# Mutating a nanobody against a Dysosmobacter recombinase family protein

Target, a recombinase family protein from Dysosmobacter sp.: MSKKAVLYCRVDRGASAENAHFAIEHQIAYLTRFAEKHHYTVIDIYSDIGLPGHDLTRPELNRMKQAAEKGMFDAIFVVNRDRLFRGRWTEAPMFPVPIIVADEVRMKRKEEHLH

Starting nanobody, numbered sequentially along its chain: QVQLQESGGGLVQAGGSLRLSCAASGRTSGLFSMAWFRQTPGKEREFVAAIILIANFGLYADSVKGRLTISRGNAKNTVSLQMNVLKPDDTAVYYCAARDLRSPSGPDYWGQGTQVTVSS

The two are predicted to dock like this:
């Protein structure tokens, strides 16, 4: 049975309006394909546009945290760690569900096939 | 394939509202997103708004933020663009577009367009 996933996406303040929507849609499409390949059903998307990665007051980041605490989904997918939190990962916000970092999972799989 | 049909365009006075609709038909099960673009004569098509169908999640160009709202329509595979506080600069042909999840880039399907004219 499929587990429930949500996607978290972020683009920095410097992105133009034209580039921001492309960047967000690209992240969503990539993460959707990745989550489905790993047997998750995507049920929601959280996105903070034009907000810095070190800012823990981001509205969608916090809305996602509240939904996780209510047990609404089983995992959070991000492209890389910087999308969730820019800074030392030990200072990243904590969630009661796994954070799956797609680029790191892909890198580990490539390393396994080389061996 | 997928066919897209826009409706709801027309003439409106500045400050007025219009609601555009787009219905997708054909092999729609693979669609990932639907979007609105617009084009004025002599310019390239400009992104307006998109909706990610699996999560009812909207994306907007900064130029329309707060005035235009994209949403799922009542009918299956239909999206709407509610356009409020219209300005003469919003005058354009509005195109519905759709993208398959597996597509490597931009929209795969385009409608024929619907004219929106905002008079001052």
């Amino acid at each position: 049975m499929s587990k429930k996933a949500v996607l978290y996406c972020r683009v920095d303040r410097g992105a133009s309006a034209e580039n921001a929507h492309f960047a967000i849609e690209h992240q969503i499409a990539y993460l959707t394909r990745f989550a489905e390949k790993h047997h998750y059903t995507v049920i929601d998307i959280y996105s903070d546009i034009g907000l810095p990665g070190h800012d823990l007051t981001r509205p969608e980041l916090n809305r996602m945290k509240q939904a996780a605490e209510k047990g609404m989904f089983d995992a959070i997918f991000v492209v890389n760690r910087d999308r969730l939190f820019r800074g030392r990962w030990t200072e990243a916000p904590m969630f009661p569900v796994p954070i799956i970092v797609a680029d790191e999972v892909r890198m580990k799989r490539k390393e396994e096939h080389l061996h | 394939q997928v066919q897209l049909q826009e409706s709801g365009g027309g003439l409106v006075q500045a400050g007025g509202s219009l609601r555009l609709s787009c219905a997708a038909s054909g092999r729609t099960s693979g669609l990932f997103s639907m979007a609105w673009f617009r084009q004025t004569p002599g310019k390239e098509r400009e992104f307006v708004a998109a909706i990610i169908l699996i999560a009812n999640f909207g994306l907007y160009a900064d130029s329309v933020k707060g005035r235009l709202t994209i949403s799922r329509g009542n009918a299956k595979n239909t999206v709407s663009l509610q356009m409020n506080v219209l300005k003469p600069d919003d005058t354009a042909v509005y195109y519905c577009a759709a993208r398959d999840l597996r597509s490597p880039s931009g929209p795969d399907y385009w409608g024929q367009g619907t004219q929106v004219t905002v008079s001052s």

All structures and binding changes here are computed predictions, not experimental observations.

## Design 1

What happens when the nanobody takes F to W at position 57 (CDR2) and R to F at position 102 (CDR3)?

Prediction: The design ranks far lower than its parent sequence, the starting nanobody. F57 lies against target I28, I45 and S47, while R102 only grazes target R33 and E36. The mutant cannot be placed reliably. Tryptophan may be too bulky, but neither mutation is tested alone.

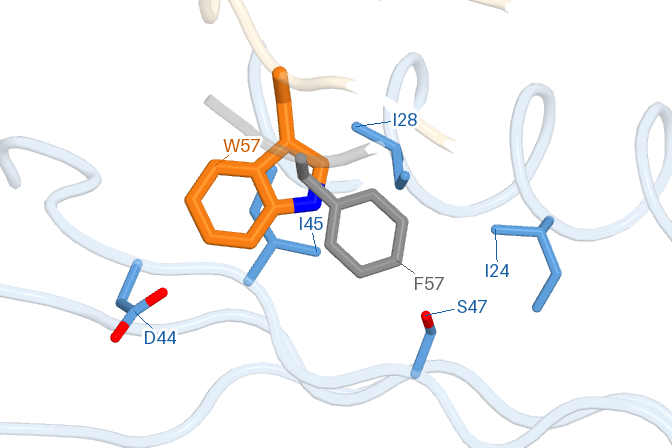
F to W at position 57, with the old side chain gray, the new one orange, and target residues including I28, I45 and S47 blue. Only one of the repeated predictions is pictured each time, with dashes for its possible hydrogen bonds; some don't hold up in repeat predictions, and the text doesn't count them.

## Design 2

How does S to T at position 33, in CDR1, fare?

Prediction: Predicted binding is greatly reduced. S33 hydrogen-bonds to target E25, and with threonine no convincing complex emerges. Since the hydroxyl survives, the extra methyl group may crowd the site.

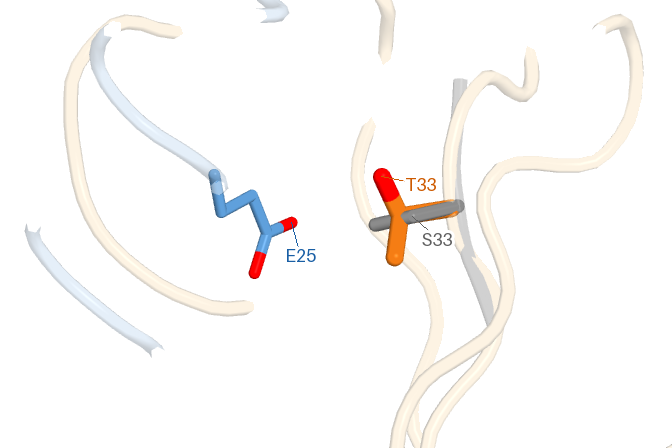
S to T at position 33, overlaid on the parent pose beside target E25.

## Design 3

What about S to I at position 33?

Prediction: This is predicted to be very damaging. Isoleucine cannot supply the hydrogen bond to target E25, and the binding geometry becomes uncertain. Together with threonine, it suggests a need for a small, unbranched polar residue.

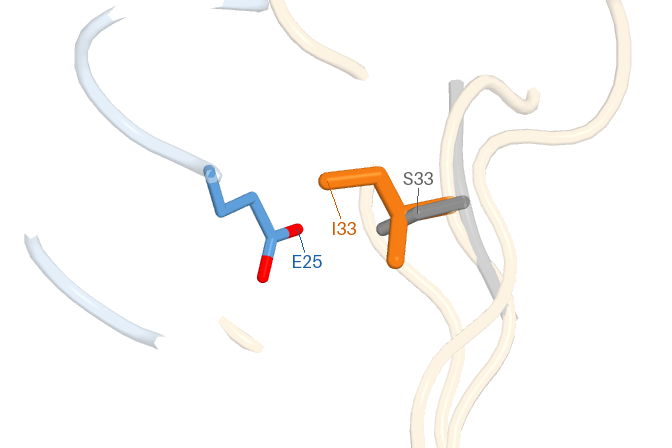
S to I at position 33, overlaid on the parent pose beside target E25.

## Design 4

What follows from A to I at position 55 and L to F at position 59, both in CDR2?

Prediction: By the model, binding is much less likely. A55 rests on target D44 and I45, and L59 on the helical target residues H21, I24 and E25. The mutant has no dependable pose. Either enlargement could disturb a close fit.

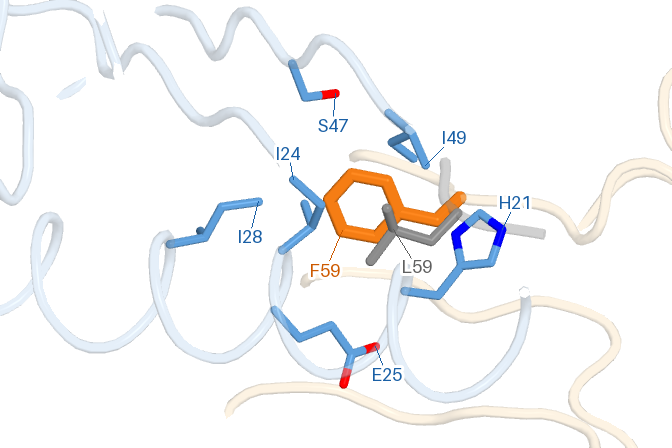
L to F at position 59, near target H21, I24 and E25.

## Design 5

How does the nanobody respond to I to M at position 52 and I to L at position 54, also in CDR2?

Prediction: Predicted affinity is far lower. I52 meets target E25, I28 and I45, while I54 meets target T32 and V42. The new contacts cannot be assigned. Both replacements remain hydrophobic, so shape probably matters at one or both positions.

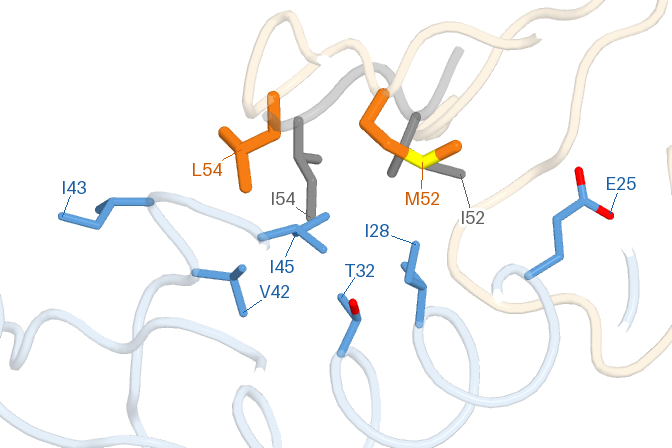
I to M at position 52 and I to L at position 54, near target I28, T32, V42 and I45.

## Design 6

What does L to S at position 101, in CDR3, do?

Prediction: The design ranks much lower. L101 lies along target T32 and R33, with a backbone hydrogen bond to the latter. The mutant has no reliable placement, perhaps because serine lacks the nonpolar bulk to hold this loop against the helix.

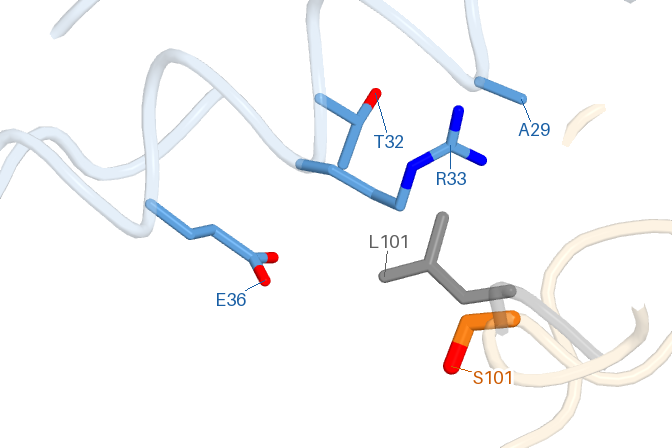
L to S at position 101, overlaid on the parent pose near target T32 and R33.

## Design 7

What is the effect of F to H at position 57?

Prediction: Predicted binding is improved, and this becomes the parent sequence. Where phenylalanine simply rests against target I28, I45 and S47, histidine still touches I45 and adds hydrogen bonds to its backbone and to S47. A smaller, polar ring seems to suit this strand, which offers both nonpolar surface and hydrogen-bonding partners.

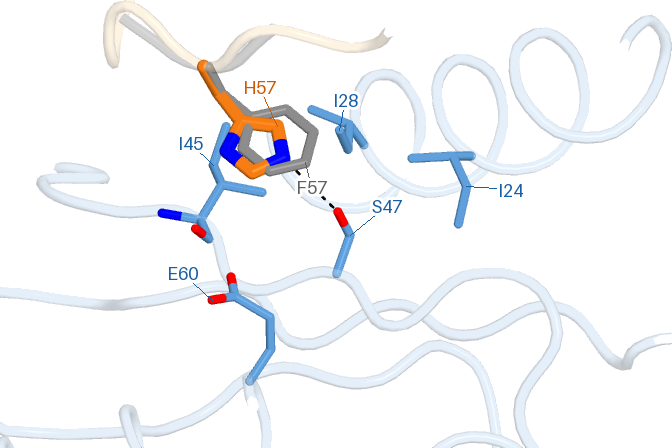
F to H at position 57, near target I28, I45 and S47.

## Design 8

What comes of F to L at position 32 (CDR1) with R to V at position 99 (CDR3)?

Prediction: The pair is predicted to be advantageous, and both join H57 in the parent sequence. The nanobody shifts: F32 contacts target I28 and A29, whereas L32 contacts target E25 and H26. Position 99 trades a salt bridge with target E25 for hydrophobic contact with target F22.

In CDR2, I52 exchanges target I45 for A29, I54 exchanges target V42 for A29 and R33, and A55 loosens from target I45. The new packing may outweigh the lost salt bridge, though this design cannot separate the two mutations.

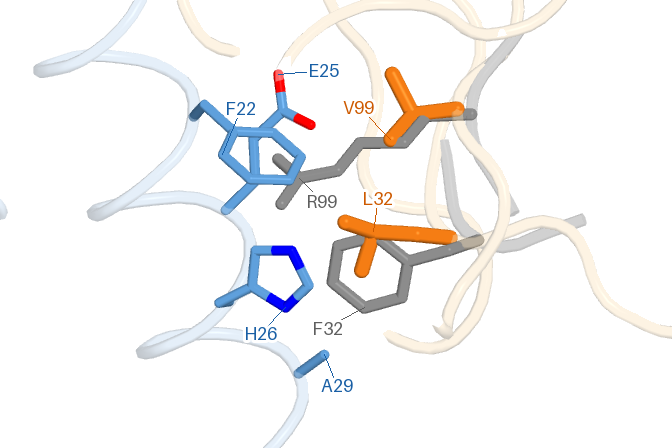
F to L at position 32 and R to V at position 99, with the old binder overlaid on the new pose near target F22, E25, H26 and A29.

## Design 9

How does L to Q at both positions 32 and 59 affect the nanobody?

Prediction: Predicted affinity is much lower. Q32 loses leucine's contact with target E25, but touches target H26 and A29 and hydrogen-bonds to H26. Q59, like leucine, meets target I24, and framework F37 gains contact with target F22. The contacts alone do not explain the loss; partly burying polar amides may be costly.

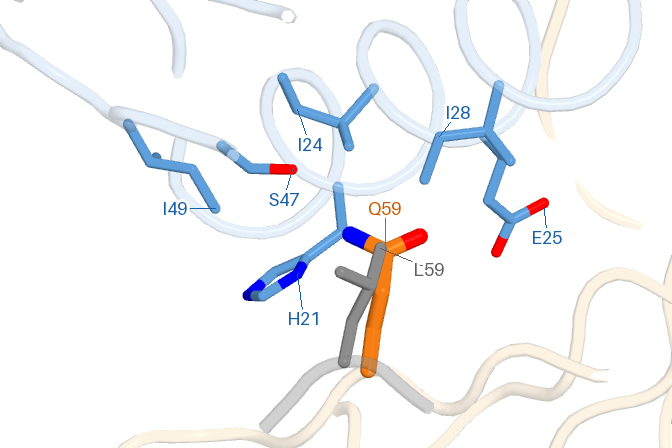
L to Q at position 59, near target H21, I24 and I28.

## Design 10

What if I to D at position 54 accompanies S to E at position 105, in CDR3?

Prediction: The design ranks lower. I54 sits against target A29, T32 and R33, but D54 only brushes target K37 in a different pose. S105 skims target N19 and F22, whereas E105 reaches target V11, D12 and R83. It forms a salt bridge with R83 and a hydrogen bond to the D12 backbone, but also approaches that aspartate's negative charge. Lost packing and repulsion may outweigh the new bonds.

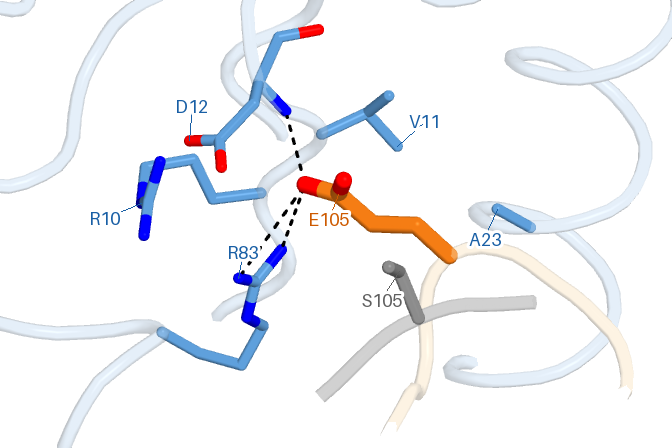
S to E at position 105, with the old binder overlaid on the new pose near target V11, D12 and R83.

## Design 11

How does L to Q at position 32 fare alongside S to R at position 103, in CDR3?

Prediction: By the model, this design is less likely to bind. Position 32 moves from target E25 and H26 to A29, while nanobody L59 picks up E25. The backbone hydrogen bond between S103 and target H26 disappears, and R103 finds no lasting partner. Either mutation could be responsible, as both give up contact with target H26.

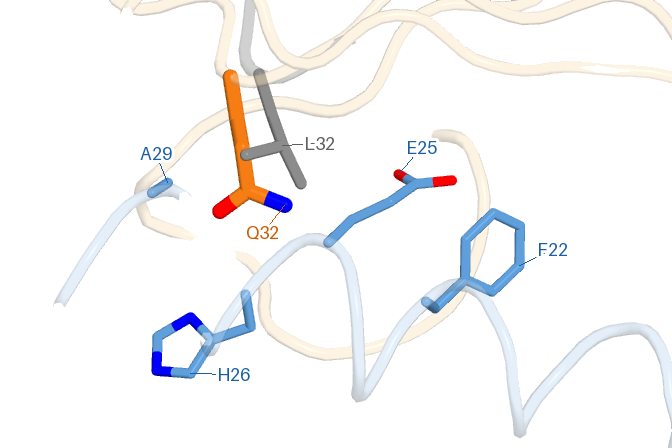
L to Q at position 32, near target E25, H26 and A29.

## Design 12

What results from I to W at position 52?

Prediction: Predicted binding is sharply reduced. I52 fits against target E25, I28 and A29, and with tryptophan no trustworthy complex appears. The large ring probably lacks room against the helix.

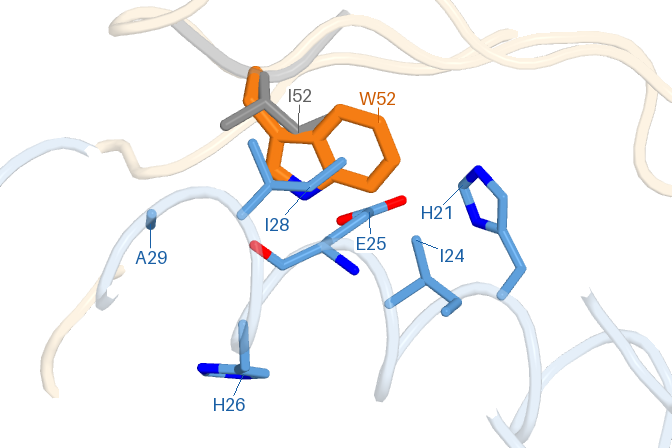
I to W at position 52, overlaid on the parent pose near target E25, I28 and A29.

## Design 13

What results from I to V at position 52?

Prediction: The design ranks higher, so V52 enters the parent sequence. Valine touches target E25, I28 and A29 just as isoleucine does, so the contacts leave the gain unexplained. The same branching with one less carbon may fit more comfortably.

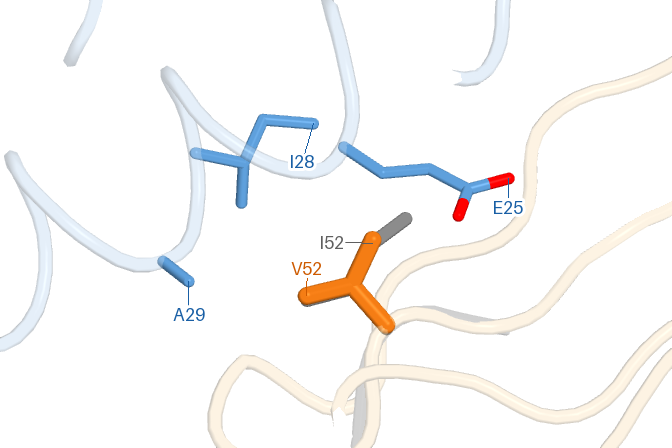
I to V at position 52, near target E25, I28 and A29.

## Design 14

What happens with L to H at position 32 and A to I at position 55?

Prediction: The pair is predicted to be severely damaging. L32 leans on target E25 and H26, while A55 lightly touches target I28, T32 and I45. The mutant's placement is uncertain. Both designs containing I55 rank far lower, but each carries another mutation that could be the cause.

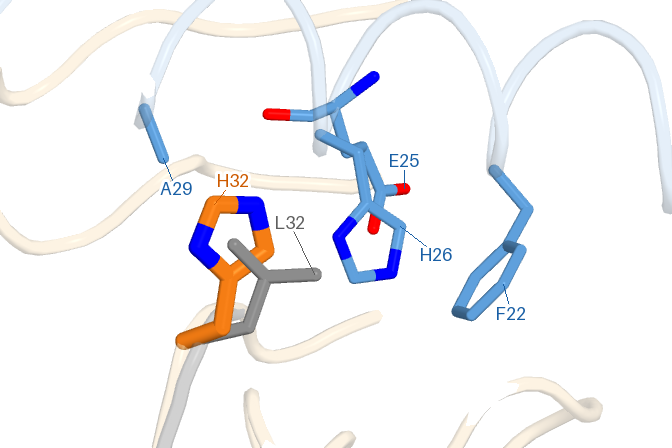
L to H at position 32, overlaid on the parent pose near target E25 and H26.

## Design 15

How does I to T at position 54 compare with the parent sequence?

Prediction: Predicted affinity is far lower. Isoleucine spans target A29, T32 and R33, whereas threonine scarcely reaches A29. It keeps the branching but appears too short or too polar to cover this patch.

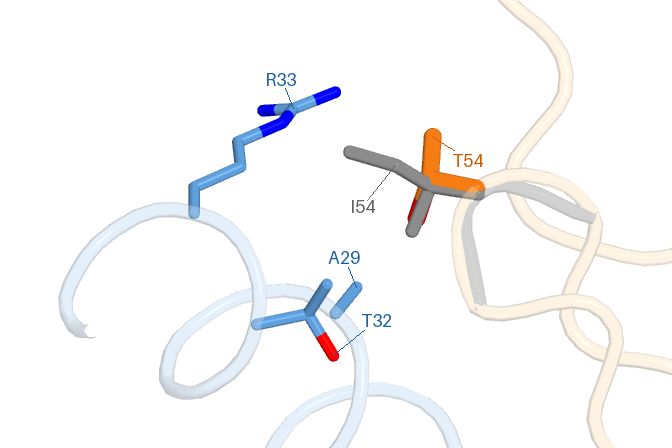
I to T at position 54, near target A29, T32 and R33.

## Design 16

What does L to F at position 32, restoring the starting residue, do?

Prediction: The design ranks far lower. Both residues contact target E25 and H26, and nanobody L59 gains contact with E25, so the contacts offer no clear cause. The rigid ring may fit the shifted pose poorly. This reversal supports leucine in the current background, but does not establish what V99 contributes.

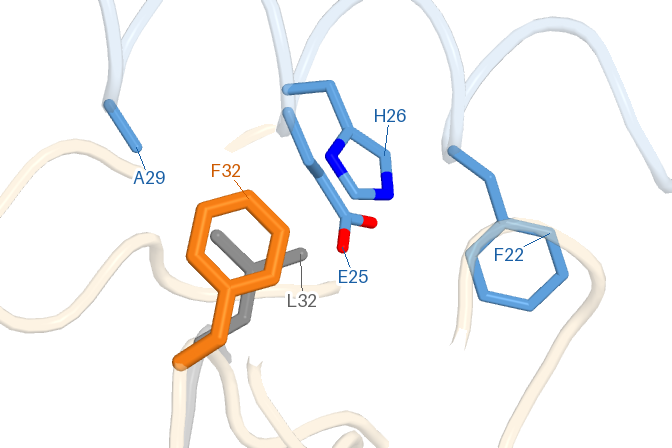
L to F at position 32, near target F22, E25, H26 and A29.

## What the target wants from a binder

Design 13 is the best overall, carrying L32, V52, H57 and V99. It ranks far higher than the start, and its interface is predicted with moderate confidence.

Its sequence: QVQLQESGGGLVQAGGSLRLSCAASGRTSGLLSMAWFRQTPGKEREFVAAIVLIANHGLYADSVKGRLTISRGNAKNTVSLQMNVLKPDDTAVYYCAAVDLRSPSGPDYWGQGTQVTVSS

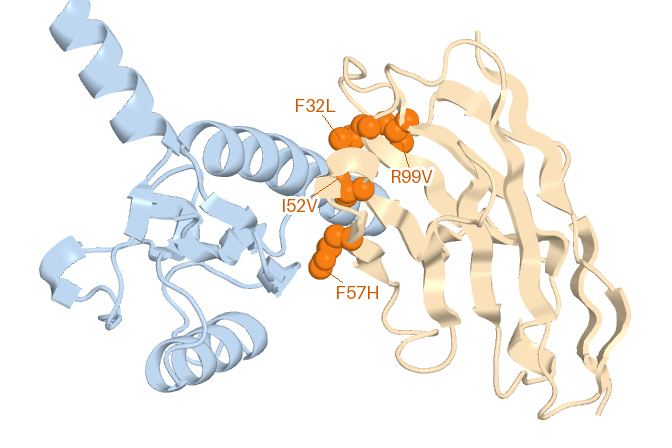
The whole final complex, with the target pale blue, the nanobody pale orange and side chains that differ from the start as orange spheres.

The predictions favor compact aliphatic side chains against the target's helical surface: leucine at nanobody position 32 against E25 and H26, valine at 52 against E25, I28 and A29, isoleucine at 54 across A29, T32 and R33, and leucine at 101 against R33. Nanobody F47, L59 and V99 add packing on target H21, I24 and F22 respectively, although none is tested alone.

The favored polar residues are a small serine at position 33, hydrogen-bonded to target E25, and histidine at 57 beside the target strand. In the final model H57 rests against target I28 and I45, so its earlier hydrogen bonds may not persist.

The predictions argue against branched replacements at nanobody position 33, tryptophan at 52, phenylalanine at 32 in the final background, and short polar residues at 54 or 101. Paired mutations give weaker evidence against polar residues at 32, isoleucine at 55, tryptophan at 57 and replacing L59. Overall, a close nonpolar fit appears to count for more than an added hydrogen bond or salt bridge.